Side-chain replacements in a nanobody against a Caldibacillus debilis sporulation protein

The target is a sporulation protein from Caldibacillus debilis, or possibly one domain of it: MKGKRCAILFLAFFTALSGCSQGEGKAVAGNMNEAAAVSHDDGEEREKAEQMKEAALSMKEMKNVCLVKGKKQTVLAFQVYHRHRFRMEKIQKDLSEEMKKRFPDEKITVSYDFKIFLETSRLIHKIRSGKISGEKAEKEIGRIVRLNNEKT

The starting nanobody, numbered sequentially along its chain, is: AVQLQASGGGFVQPGGSLRLSCAASGFTSFRYPMGWFRQAPGKEREFVSYINLIRGSTYYADSVKGRFTISRDNSKNTVYLQMNSLRAEDTATYYCAKILYAYRYGSTLRVDYWGQGTQVTVSS

Co-folded model of the target and the binder:
């Protein structure tokens, strides 16, 4: 009895692309499950950011996830359902390991700190509204990572 | 360890129907997209369908659209493939797969783990 791990990249079918409403409703509602890429005009980068967010949300404990993908590094900030709050370090470790497995080429900072969550959400909104350049957004990711490191 | 057990294969006449199921076990805290692939003798394994974990969105190869339906039961960690209006060209070994990620409507897939296959034979 066994399965086999296989990393076959399968270029199948590009059927239809009618995307348009990526995340604009999120900014209005203050929705906490959001992702953005600093390369805002790069559809591939935006889609990868969404896949990374969905990977984090696949963990049953996850209530809210905010993710910003930069060219050099990514910030993933999360909140769990209240009944899981005493397991935050284990949840962070498990999520970090899974993200590295799914996205081995990405440098990802994973945080459950509420200030980091707010900073990440604010940056997402600036990127989506066009109020920050990609270069400045990348520097802001660095600032958020340094802030996270200081809190640990 | 992850185990994917596919079942429901068999012999059926053209125009008939079969329902495949794939029970997953050994998953820990994470849920993954799951899908179906198939391989006919002498041919490469090809994509059939997958279902997105979070939104439940479904994606199909052009050759099966309108005839096959993928669905899931998260409470049982099981995905199903309802195959209707079967044709001879649907004859293949069908494999259930655990997918690490999928984007561009399945045009880029990364499979983590393959289940055991189940044979589907469509013959008069």
């Amino acid at each position: 009895m066994k399965g086999k791990r296989c990393a076959i990249l399968f270029l199948a079918f590009f059927t239809a692309l009618s995307g348009c409403s990526q995340g604009e409703g999120k900014a209005v509602a203050g929705n906490m499950n959001e992702a953005a890429a600093v390369s805002h005009d790069d559809g591939e980068e935006r889609e990868k950011a969404e896949q990374m967010k969905e990977a984090a949300l696949s963990m049953k404990e996850m209530k809210n996830v905010c993710l910003v993908k930069g060219k050099k590094q990514t910030v993933l900030a999360f909140q769990v359902y209240h009944r899981h709050r005493f397991r935050m370090e284990k949840i962070q470790k498990d999520l970090s390991e899974e993200m590295k497995k799914r996205f081995p080429d990405e440098k990802i900072t994973v945080s459950y700190d509420f200030k980091i969550f707010l900073e990440t959400s604010r940056l997402i909104h600036k990127i989506r509204s066009g109020k920050i350049s990609g270069e400045k957004a990348e520097k802001e990711i660095g600032r958020i990572v340094r802030l996270n490191n200081e809190k640990t | 360890a992850v185990q994917l057990q596919a079942s429901g294969g068999g012999f059926v006449q053209p125009g008939g129907s079969l329902r495949l199921s794939c029970a997953a076990s050994g998953f820990t805290s994470f849920r993954y997209p799951m899908g179906w692939f198939r391989q006919a003798p002498g041919k490469e394994r090809e994509f059939v369908s997958y279902i997105n974990l979070i939104r439940g969105s479904t994606y199909y190869a052009d050759s099966v659209k309108g005839r096959f339906t993928i669905s899931r039961d998260n409470s049982k960690n099981t995905v199903y493939l309802q195959m209707n209006s079967l044709r001879a060209e649907d004859t293949a070994t069908y494999y259930c797969a655990k997918i690490l990620y999928a984007y561009r409507y399945g045009s880029t897939l990364r499979v983590d783990y393959w289940g055991q296959g189940t044979q589907v034979t469509v013959s008069s």

Every structure and every change in binding described here is a computed prediction, unconfirmed by experiment.

The first step, G106Q+S107A in the binder's CDR3, is predicted to be tolerated, with no clear gain. Neither original residue holds a steady contact. Q106 hydrogen-bonds to and rests against target E44, but the pose shifts and binder R104 loses its salt bridge to that glutamate. The changes may cancel, and the start remains the running best.

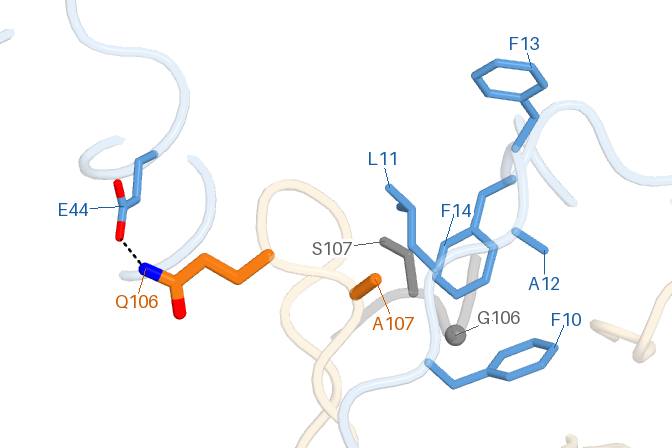
G106Q+S107A near target F10 to F14 and E44, with old side chains in gray, new ones in orange and target residues in blue. In every panel, a dashed line is a polar contact in that particular model; the text counts only contacts that most of the models share.

With Y32W+Y103K, the modelled interface deteriorates. In the running best, binder Y32 hydrogen-bonds to target E98 and binder Y103 to target E44. The variant cannot be placed reliably, so disruption of these tyrosine-to-glutamate bonds is only a possible explanation.

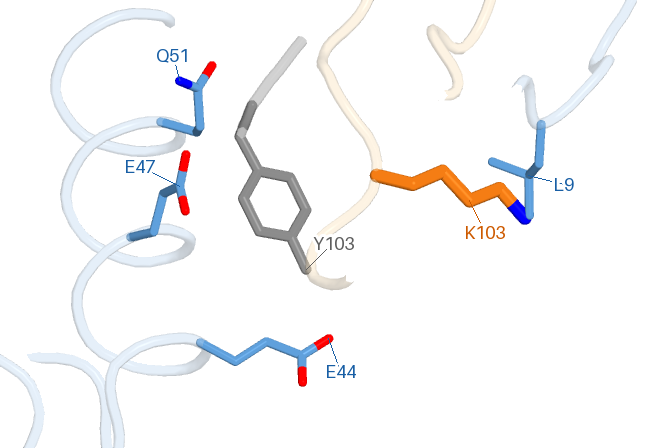
Y103K overlaid on the earlier pose, beside target E44, E47 and Q51.

I54S+A102K+G106Y is expected to reduce affinity. Binder I54 lies against target E54 and L57, and binder A102 makes a backbone hydrogen bond to target Q51. Serine offers less nonpolar surface and the other replacements add bulk, but no dependable pose shows which matters.

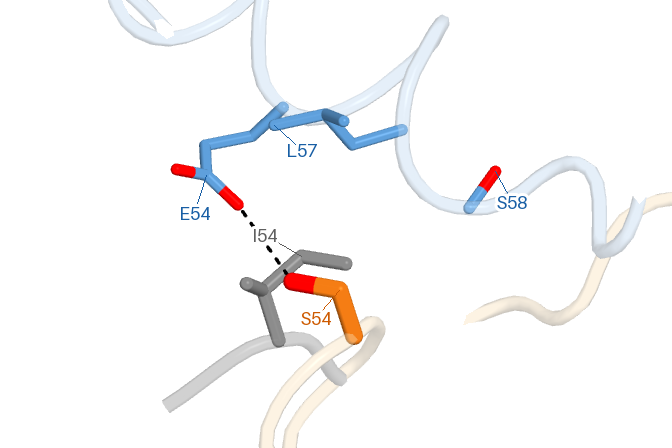
Binder I54S with target E54, L57 and S58.

Next, S107L+R110M is inferior by the score. Binder S107 has no stable partner, and binder R110 only grazes target P104. The variant's placement is uncertain, and these sparse contacts do not explain the decline.

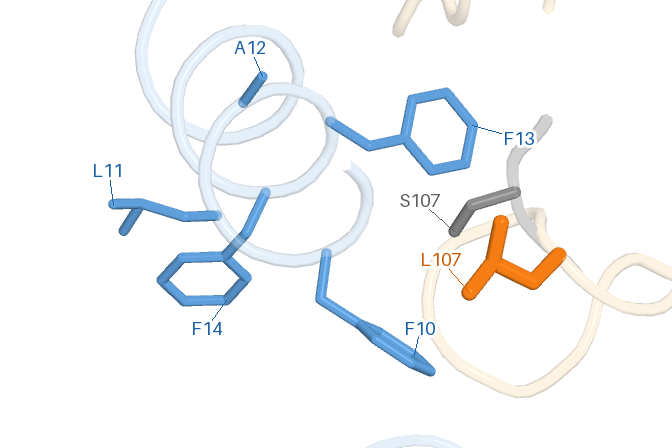
S107L alongside target F10 to F14.

L53Y+Y105N is predicted to diminish binding. Binder L53 sits against target S58, while binder Y105 just brushes target T15. A tyrosine might fit poorly in the leucine's place, though the new pose is too uncertain to tell.

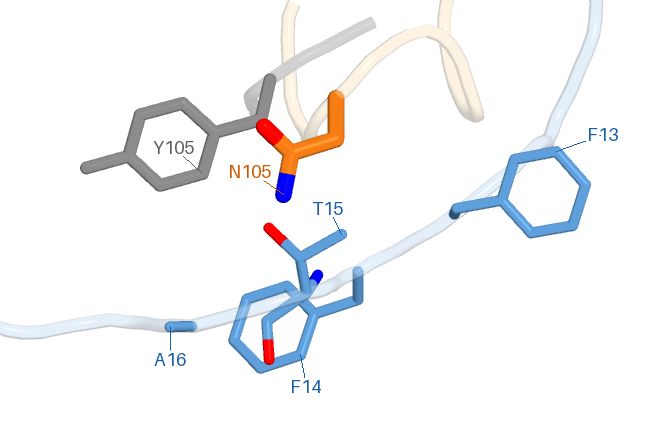
Y105N superimposed on the earlier pose, near target F13 to A16.

R31V+Y103S is predicted to be damaging. Binder R31 forms backbone hydrogen bonds with target S58, and binder Y103 lies across target E44, E47 and Q51. Both replacements shorten a side chain at the interface, but the resulting contacts cannot be assigned.

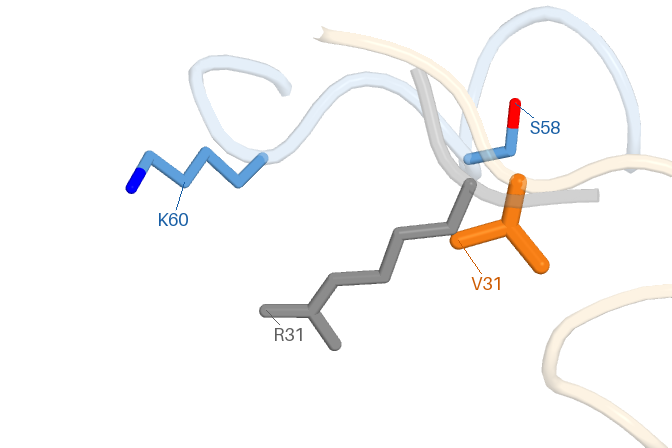
R31V beside target S58 and K60.

Y101F+Y103N leaves the design about level with the start by the score and is not kept. In a shifted pose, binder F101 retains target F103 and also reaches target K48 and Q51. Binder N103 gives up nearly all the tyrosine's contacts, and the salt bridge from binder R104 to target E44 disappears. Broader packing at 101 may offset those losses.

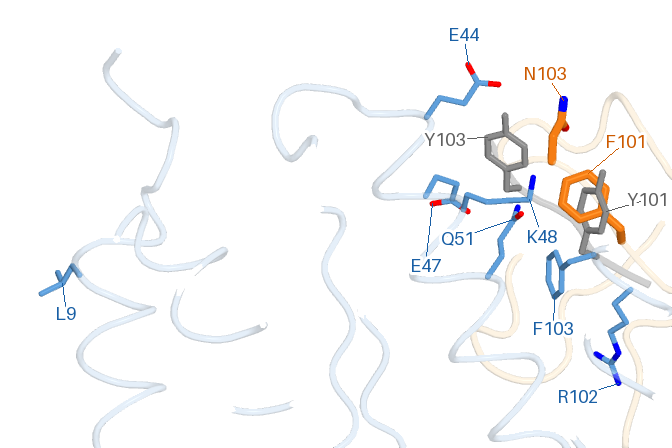
Y101F+Y103N among target E44, E47, K48, Q51, R102 and F103.

Y101N+Y103L+L109F is expected to enhance affinity and becomes the running best. Binder N101 still lies against target F103 and adds a hydrogen bond to the backbone of target R102, a job well suited to a small amide. Binder L103 makes only glancing contacts, and F109 has no steady partner. Meanwhile, binder R110 gains hydrogen bonds to the backbone of target K101 and R102 and settles against P104. This firmer hold where a target helix ends may explain the gain, although no single replacement can take the credit.

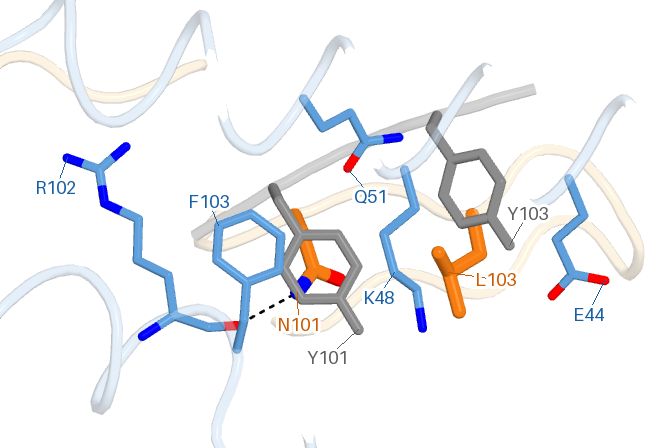
Y101N+Y103L with target E44, K48, Q51, R102 and F103, the old binder overlaid on the new pose.

F30H+R31T is predicted to diminish binding sharply. In the running best, binder F30 nestles against target M59, L95 and E98, while binder R31 hydrogen-bonds with target L57, S58 and R102. No reliable pose emerges for the variant. Polar histidine plausibly suits the methionine and leucine less well, and threonine lacks arginine's reach.

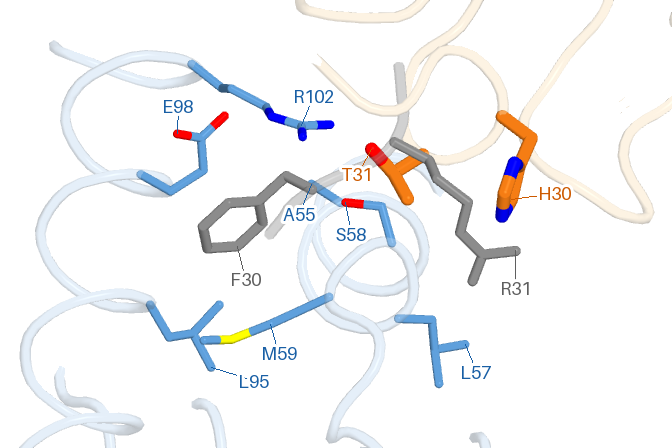
F30H+R31T laid over the earlier pose, with target L57, S58, M59, L95, E98 and R102.

Y105S+F109V is predicted to be advantageous and is carried forward. Binder S105 gives up the tyrosine's packing against target G43 and E44, and position 109 still makes no lasting contact. In CDR2, binder I54 and R55 gain backbone hydrogen bonds to target E54, while binder N52 loses its bond to that residue. The benefit may therefore be indirect, since contacts at the replaced positions do not account for it.

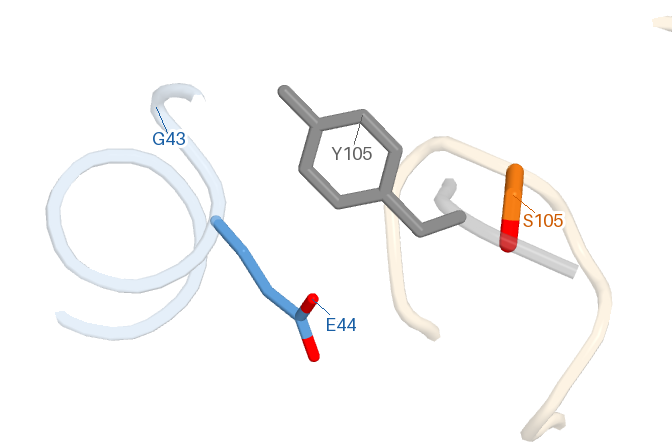
Y105S next to target G43 and E44.

With F30I+R104T, the modelled interface deteriorates severely. Binder R104 only skims target G43 and E47 in the running best, whereas binder F30 covers target M59, L95 and E98. Losing the aromatic ring is the likelier cause, but the replacements come together and the variant has no trustworthy pose.

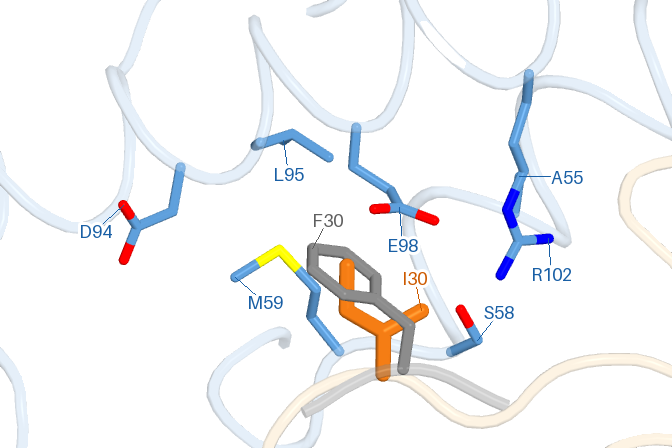
F30I amid target S58, M59, L95, E98 and R102.

Y50F+S105G is superior by the score and becomes the running best. Without its hydroxyl, binder residue 50 loses a hydrogen bond to target Q51 and now hardly meets it. Binder G105, like the serine before it, has no consistent partner. The pose shifts, bringing binder R104 against target E44. Glycine's flexibility may help CDR3 settle, but the contacts offer no clear explanation.

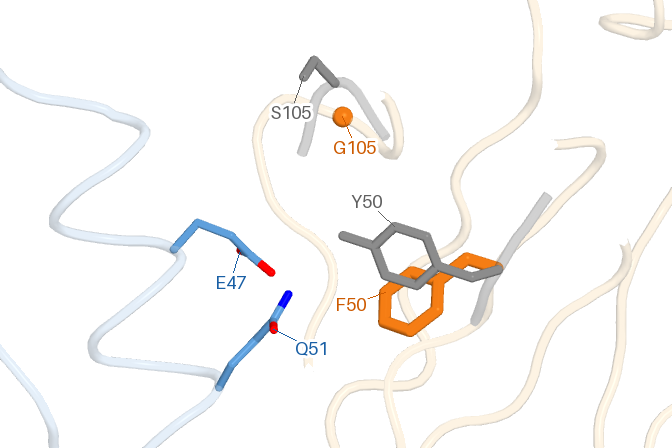
Y50F+S105G with target E47 and Q51.

R31T+I54Y is expected to reduce affinity greatly. Binder T31 keeps the bonds made by its own backbone, but loses arginine's hydrogen bond to the backbone of target L57 and its packing against S58. Binder Y54 still rests on target E54 and L57. However, the pose moves, binder residues 53 to 55 lose their backbone bonds to target E54, and binder R55 loses its salt bridge with target E47. Either loop could be responsible.

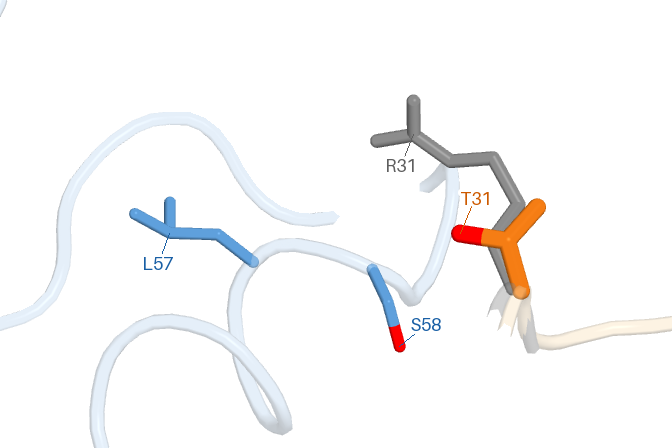
R31T beside target L57 and S58.

R31S+I54V+L100F is far inferior by the score. Binder F100 retains the leucine's contacts with target K101 and R102, and binder V54 lies against target E54, L57 and S58. Serine at 31 loses the same contacts that threonine does. As the pose shifts, CDR2 again gives up its backbone bonds to target E54 and its salt bridge to E47, suggesting that packing alone cannot stand in for these polar links.

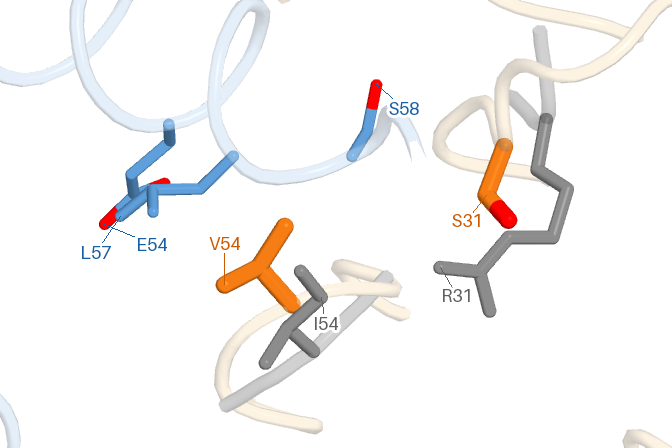
R31S+I54V with target E54, L57 and S58, the old binder superimposed on the new pose.

R31T+A102T is predicted to be highly damaging. Binder T102 adds a hydrogen bond to target Q51, and binder S29 gains a backbone bond with target K60. Yet the arginine's side-chain contacts are gone, and in the shifted pose binder L53 and I54 lose their backbone bonds to target E54. Since CDR2 is unedited here, binder R31 may help hold that loop in position against the target, although an effect of A102T cannot be excluded.

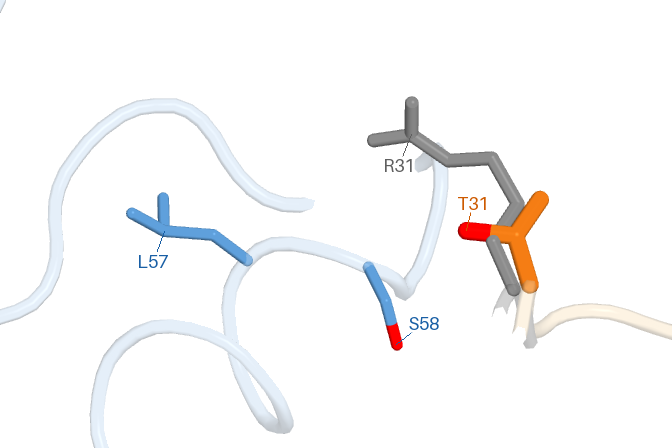
R31T shown with target L57 and S58.

The overall best is the design that emerges from the Y50F+S105G step. It differs from the start by Y50F+Y101N+Y103L+Y105G+L109V and is predicted to bind far better, with moderate confidence in its modelled interface.

Its sequence is: AVQLQASGGGFVQPGGSLRLSCAASGFTSFRYPMGWFRQAPGKEREFVSFINLIRGSTYYADSVKGRFTISRDNSKNTVYLQMNSLRAEDTATYYCAKILNALRGGSTVRVDYWGQGTQVTVSS

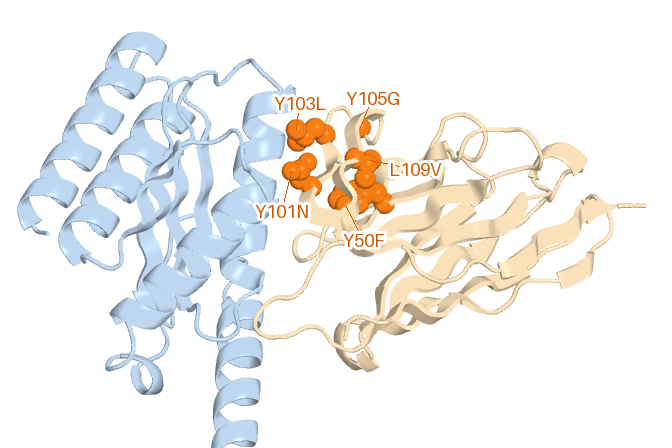
The whole final complex, with the target in pale blue, the binder in pale orange and side chains that differ from the start as orange spheres.

Against this target, the predictions favor a CDR1 with phenylalanine at 30 to cover target M59 and L95, arginine at 31 to reach the backbone of target L57, and tyrosine at 32 to bond with target E98. In CDR2, they favor a pose that presents the backbone of residues 53 to 55 to target E54, with binder I54 against target L57 and positively charged R55 paired with target E47 and E54.

In CDR3, the favored design uses asparagine at 101 and arginine at 110 to hydrogen-bond to the backbone of target R102. Binder L100 and L103 supply packing, while binder R104 and D112 meet opposite charges on target E44 and K101, respectively. A small residue at binder position 105 appears to suit this arrangement, and the hydroxyl at 50 seems dispensable.

The predictions argue most strongly against replacing binder F30, R31 or I54. Every variant that does so fares worse, though always in combination with other replacements. They also suggest caution about gaining a local contact at the cost of the backbone hydrogen bonds around target E54.